The target is a lipoyl-binding domain-containing protein from an Actinomycetota bacterium. Domains of this family typically carry a lipoyl cofactor on a lysine.

Target sequence: MAIEIRLPALGQTADEMEILSWIKQIGDRVSVAEALLVVETDKAQVEVESPDEGILIKIVAEPGQVLKTGDLVAYLGAEGETV

The site combines strand residues, among them E18, L20, W22, D28, E40, E47 and G64, with loop residues such as I23, K24, Q25, E34, E62 and P63. It is rich in acidic side chains, with nonpolar patches at L20, I23 and P63.

The binder is a 77-residue minibinder that meets this site with two helices.

Starting binder sequence: MSEEDEEYIYSKIFNFIRSYFRNFLRRLRRLIRKGASPRELLEFQIRFFPQFPRNFRVFVRNLFLRVRRRRRRRRSQ

In helix 1, K12 pairs with the target's E18, N15 hydrogen-bonds to E40 and Q45, and R30 pairs with E47. In helix 2, R47 pairs with D28, R61 with E62 and R66 with E18, while F59 packs against E18, P63 and G64. Structures and outcomes alike are computed, not measured: each call on binding rests on how the interface of a predicted structure scores. Whether any of these designs really binds is unknown.

## Round 1: R30S/Q51F

Predicted binding after R30S/Q51F is weaker. The running best stays the starting design. In helix 1, R30 makes a salt bridge with the target's E47; S30 makes no steady contact. In helix 2, Q51 only grazes W22, I23 and Q25, whereas F51 packs on Q25. N23 of the binder also loses its hydrogen bond to E47. Giving up a positive charge at an acidic site may cost more than the new aromatic contact returns, though the two mutations are not separated.

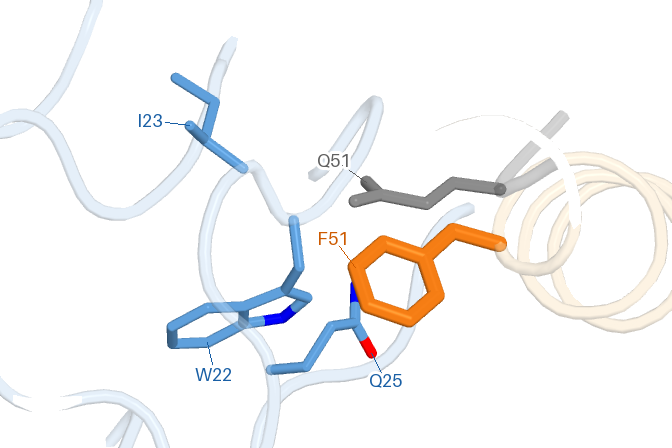
Close-up of the binder's Q51F near target residues W22, I23 and Q25, with the old side chain gray, the new one orange and the target's residues blue. Only one of the repeated predictions is pictured each time, with dashes for its possible hydrogen bonds; the text follows the consensus of the predictions, so the two can differ.

## Round 2: Q51H/F59Y

With Q51H/F59Y in place, the target is predicted to be engaged about as well as by the running best, which is kept. Both positions are in helix 2. H51 packs on the target's Q25, where Q51 made only slight contact. Y59 keeps F59's packing on E18, P63 and G64 and adds a hydrogen bond to E18. Elsewhere, the binder's N23 loses its hydrogen bond to E47 and N55 its packing on P63. These gains and losses may roughly cancel.

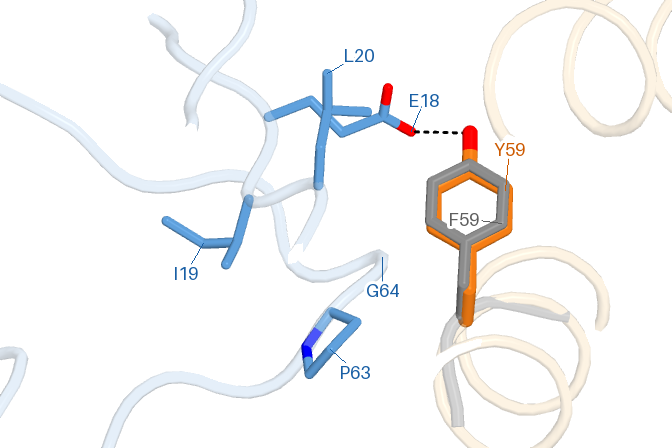
Close-up of the binder's F59Y with target residues E18, I19, L20, P63 and G64.

## Round 3: N55H/N62W

Introducing N55H/N62W is predicted to lower binding to the target by a large margin, so neither mutation is carried forward. In the running best, helix 2's N55 packs on the target's S21 and P63 and hydrogen-bonds to the backbone of W22. N62 hydrogen-bonds to E62 and to the backbone of P63, and packs on G64. The changed complex is not predicted with confidence, so its new contacts can't be read. Tryptophan lacks asparagine's amide, which may matter at 62, but H55 changes at the same time.

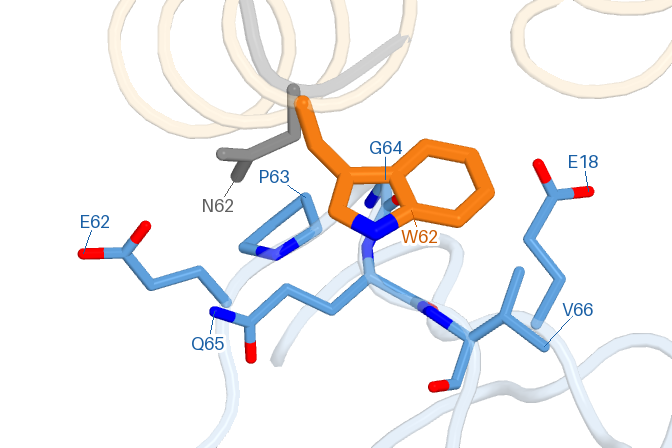
Close-up of the binder's N62W, laid onto the earlier design's pose, near target residues E18, E62, P63, G64, Q65 and V66.

## Round 4: N15F/F16Y/R26Y

After N15F/F16Y/R26Y, the binder is predicted to bind far more loosely, and the running best is unchanged. All three positions are in helix 1. Before the change, N15 hydrogen-bonds to the target's E40 and Q45, F16 packs on L20, and R26 has only a passing contact with E47. The model gives no reliable placement afterward. Phenylalanine's side chain can't replace N15's hydrogen bonds, a plausible part of the loss, but three mutations share the result.

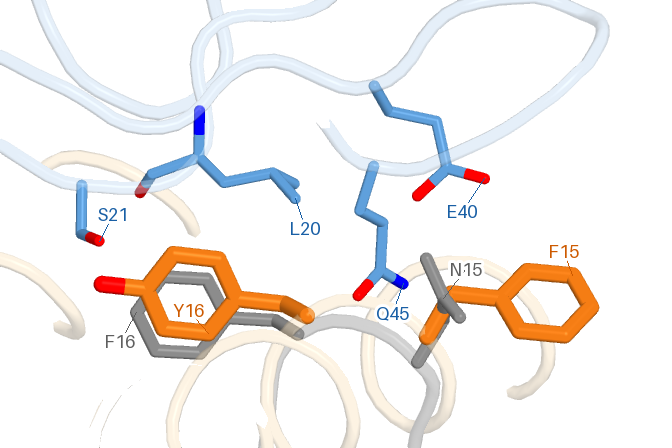
Close-up of the binder's N15F and F16Y, laid onto the earlier design's pose, with target residues L20, S21, E40 and Q45.

## Round 5: R27F/N62A

Predicted binding after R27F/N62A is much weaker, and the running best stands. Helix 1's R27 lies near the target's I23, A35 and E47 without firm contact. Helix 2's N62 holds E62 and the backbone of P63 through hydrogen bonds and packs on G64. No trustworthy arrangement emerges for the variant. Alanine's side chain can't form hydrogen bonds, so losing those at 62 may contribute; R27F could matter too.

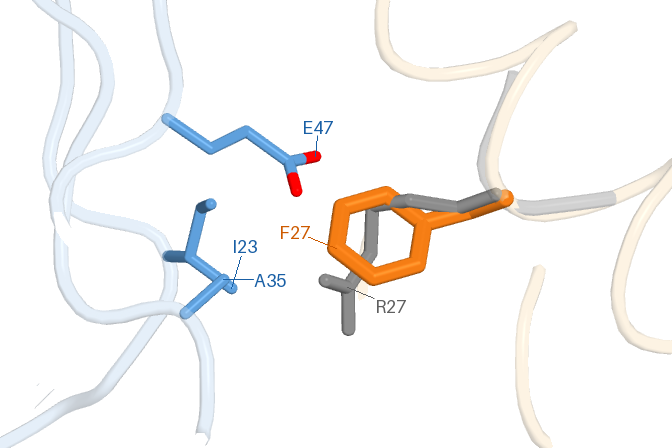
Close-up of the binder's R27F, laid onto the earlier design's pose, beside target residues I23, A35 and E47.

## Round 6: S19Y/N55W

With S19Y/N55W in place, the target is predicted to be engaged about as well as by the running best, which remains the starting design. In helix 1, S19 packs on the target's Q45; Y19 reaches L20, V38 and Q45 and hydrogen-bonds to Q45. In helix 2, W55 packs on I59 and P63 but gives up N55's contacts with S21 and the W22 backbone. K12 gains a salt bridge with E40, while N23 and R30 both lose their contacts with E47. The larger aromatic surface probably just offsets the lost polar contacts.

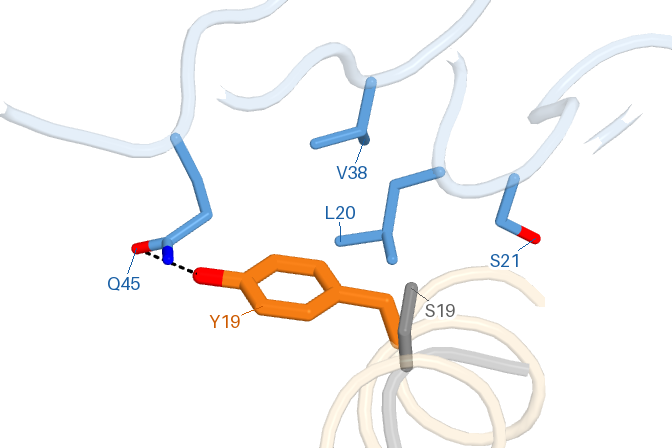
Close-up of the binder's S19Y, with the old binder laid onto the new pose, near target residues L20, S21, V38 and Q45.

## Round 7: Y20F/F59H/N62T

Introducing Y20F/F59H/N62T is predicted to lower binding to the target sharply, and none of the three is kept. In the running best, helix 1's Y20 packs on the target's S21. In helix 2, F59 packs on E18, P63 and G64, and N62 hydrogen-bonds to E62 and the P63 backbone. The replacement contacts are too uncertain to describe. Histidine is smaller and more polar than phenylalanine, so it may pack less well at 59, but the trio can't be untangled.

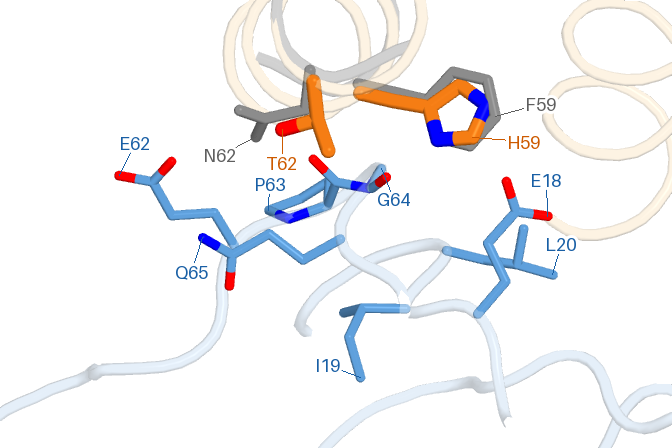
Close-up of the binder's F59H and N62T, laid onto the earlier design's pose, with target residues E18, I19, L20, E62, P63, G64 and Q65.

## Round 8: S19Q/R27H

After S19Q/R27H, the binder is predicted to bind far more loosely, so the running best holds. Both positions are in helix 1. Q19 packs on the target's L20 as well as Q45, and H27 packs on I23 and hydrogen-bonds to E47, where R27 had only loose contact. Against that, N55 loses its packing on S21 and its hydrogen bond to the W22 backbone, and N23 loses E47. The contacts don't fully explain so large a drop. Histidine's weaker positive charge at an acidic site may play a part.

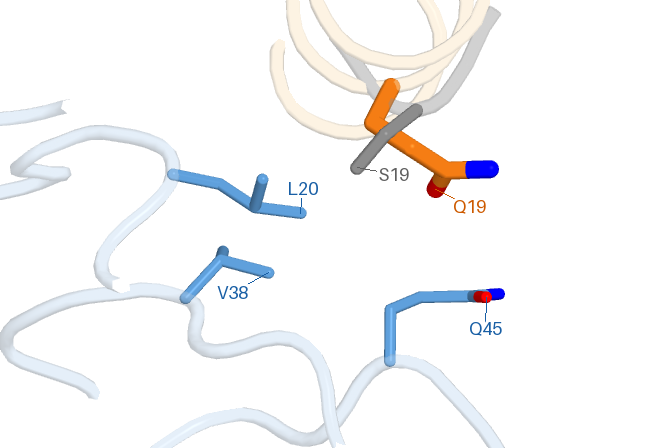
Close-up of the binder's S19Q near target residues L20, V38 and Q45.

## Round 9: R26N/R66M

Predicted binding after R26N/R66M is much weaker, and the running best goes on unchanged. R26, in helix 1, makes only light contact with the target's E47. R66, in helix 2, does more: it forms a salt bridge with E18, hydrogen-bonds to the backbone of G64 and packs on V66. The variant's pose is unreliable. Methionine can pack but has no charge to pair with E18, a likely handicap, although R26N also removes a positive charge.

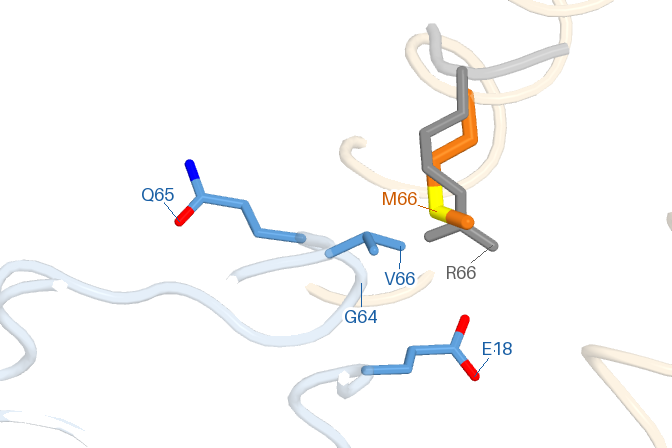
Close-up of the binder's R66M, laid onto the earlier design's pose, with target residues E18, G64, Q65 and V66.

## Round 10: R27L/R61Q

With R27L/R61Q in place, the target is predicted to be engaged far worse than by the running best, which is retained. Helix 1's L27 packs on the target's I23, a firmer contact than R27 had. Helix 2's R61 makes a salt bridge with E62, but Q61 has no steady contact. Q51 gains packing on Q25, and N23 loses its hydrogen bond to E47. Removing two positive charges from an acidic site probably hurts, though the share of each is unknown.

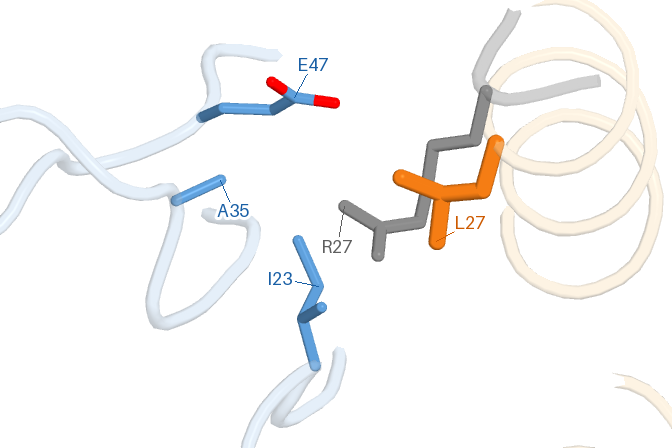
Close-up of the binder's R27L near target residues I23, A35 and E47.

## Round 11: N55M/R57H/F59Y

Introducing N55M/R57H/F59Y is predicted to raise binding to the target, and all three mutations are carried into the new running best. In helix 2, N55 packed on the target's S21 and P63 and hydrogen-bonded to the W22 backbone; M55 packs on S21, W22 and P63. Y59 keeps F59's packing and adds a hydrogen bond to E18. Position 57 has no steady contact before or after. Methionine's nonpolar side chain may suit W22 and P63, but the gain belongs to the set.

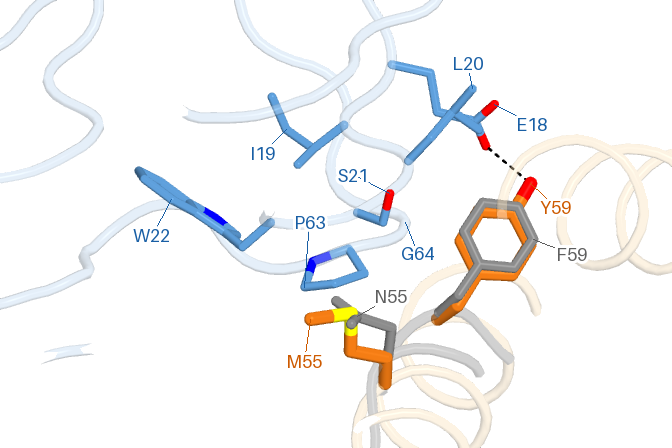
Close-up of the binder's F59Y and N55M with target residues E18, I19, L20, S21, W22, P63 and G64.

## Round 12: N23F/R30F/R66T

After N23F/R30F/R66T, the binder is predicted to bind far more loosely than the running best, which keeps M55, H57 and Y59. In helix 1, N23 lightly touches the target's I23, V38 and E47, and R30 makes a salt bridge with E47. In helix 2, R66 pairs with E18, hydrogen-bonds to the G64 backbone and packs on V66. The new interface can't be modelled confidently. Two arginines that pair with acids are gone, which probably weighs heavily, with N23F an added unknown.

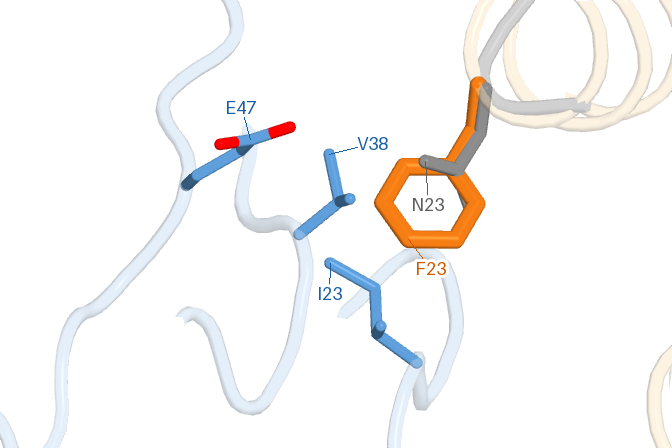
Close-up of the binder's N23F, laid onto the earlier design's pose, beside target residues I23, V38 and E47.

## Round 13: F16E/R47H/R61N

Predicted binding after F16E/R47H/R61N is much weaker, and the running best is not replaced. Helix 1's F16 packs on the target's L20. In helix 2, R47 makes a salt bridge with D28 while its backbone hydrogen-bonds to Q25, and R61 pairs with E62. What replaces these contacts is unclear. Glutamate brings a negative charge to an already acidic site, a likely penalty, but the other two mutations may be just as costly.

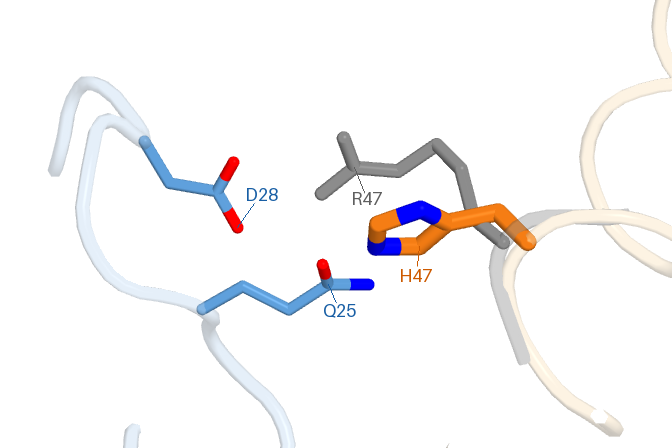
Close-up of the binder's R47H, laid onto the earlier design's pose, with target residues Q25 and D28.

## Round 14: N15R/S19V/I32L

With N15R/S19V/I32L in place, the target is predicted to be engaged far worse than by the running best, so all three are dropped. The positions are all in helix 1. R15 replaces N15's hydrogen bonds to the target's E40 and Q45 with packing and a salt bridge on E40. V19 packs on L20 and Q45 but loses S19's hydrogen bond to Q45. Position 32 has no steady contact either way. Valine's side chain can't hydrogen-bond, a possible cost, yet the contacts don't account for the size of the fall.

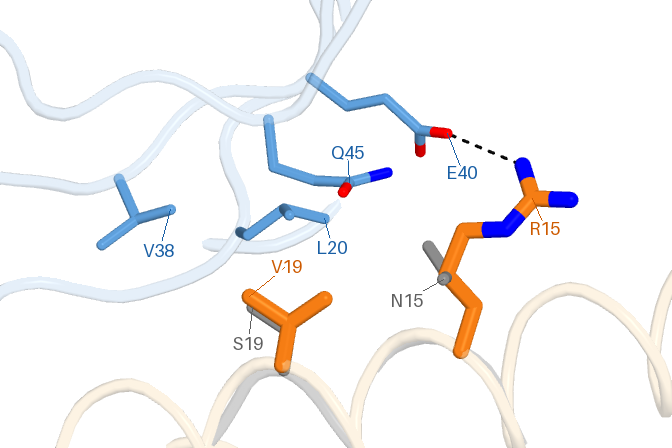
Close-up of the binder's N15R and S19V near target residues L20, V38, E40 and Q45.

## Round 15: S19T/R22Y/Q51Y

Introducing S19T/R22Y/Q51Y is predicted to lower binding to the target, and the running best stays. In helix 1, T19 keeps the hydrogen bond to the target's Q45 and adds packing, while Y22 loses R22's faint contact there. In helix 2, Y51 packs on W22 and Q25 and hydrogen-bonds to the K24 backbone. Meanwhile R26 loses a salt bridge with E47, and M55 its packing on S21 and W22. Those losses may outweigh the local gains.

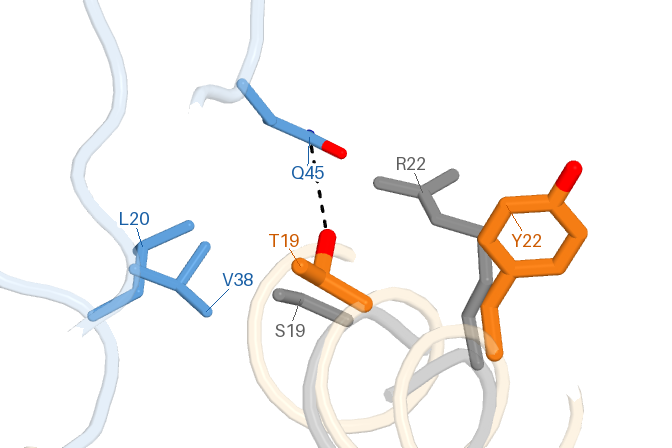
Close-up of the binder's S19T and R22Y with target residues L20, V38 and Q45.

## Round 16: N15R/V58S

After N15R/V58S, the binder is predicted to bind tighter, and both mutations join the running best. In helix 1, R15 trades N15's hydrogen bonds to the target's E40 and Q45 for a salt bridge with E40. In helix 2, S58 barely meets E62 and P63, where V58 packed. F16 gains P63, and S19 swaps its hydrogen bond from Q45 to S21 and packs on L20. R30 loses E47, and M55 loses S21. The charge pairing at E40 may help, but R15 made it in round 14 too, so its companions probably matter.

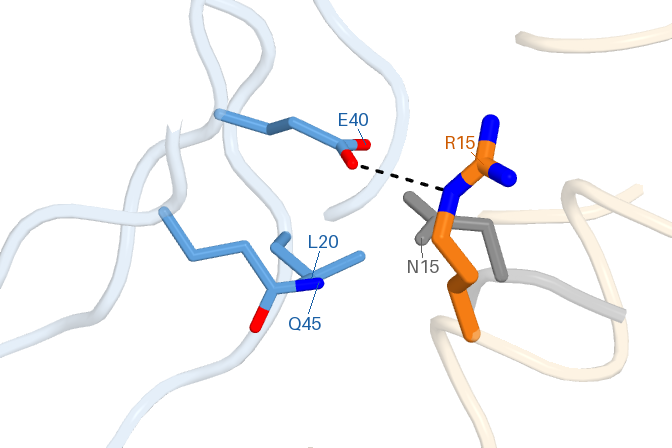
Close-up of the binder's N15R near target residues L20, E40 and Q45.

## The overall best

The overall best is the design from round 16, carrying N15R, N55M, R57H, V58S and F59Y. It is predicted to bind far better than the starting design.

Final binder sequence: MSEEDEEYIYSKIFRFIRSYFRNFLRRLRRLIRKGASPRELLEFQIRFFPQFPRMFHSYVRNLFLRVRRRRRRRRSQ

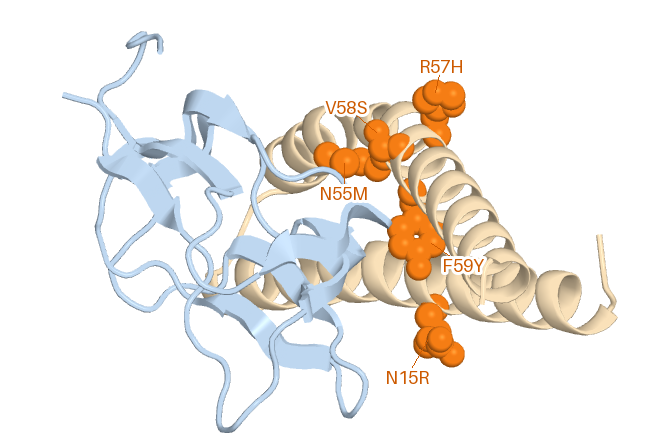
The whole final complex, with the target pale blue, the binder pale orange and the side chains that differ from the start shown as orange spheres.

## What this target wants from a binder

The predictions favor a positively charged binder that also keeps a few well-placed polar and nonpolar side chains. In the final model, K12 and R15 pair with the target's E40, K12 and R66 with E18, R26 with E47, R27 and R47 with D28, and R30 with E34. Every replacement tried at 26, 27, 30, 47 and 66 came in a set predicted to bind worse, often far worse. Arginine is therefore the safer choice there, though no single loss was isolated.

Position 59 favors a large aromatic. Tyrosine adds a hydrogen bond to E18, and it appears in one neutral set and one improved set, while histidine came in a poor one. Position 55 accepts nonpolar side chains: methionine was in an improved set and tryptophan in a neutral one. At 62, asparagine holds E62 and the P63 backbone, and tryptophan, alanine and threonine all came in sets that fell far. F16 is best left as it is, packing on L20 and P63.

At 19, serine remains the safe choice, since tyrosine's set was merely neutral and those with glutamine, valine or threonine did worse. Contact at 51 is a poor guide: phenylalanine, histidine and tyrosine all touched the target more firmly there, yet none came with a predicted gain. The things to avoid are stripping positive charge from the interface, probably adding negative charge, and judging a mutation by its own new contacts while others slip away.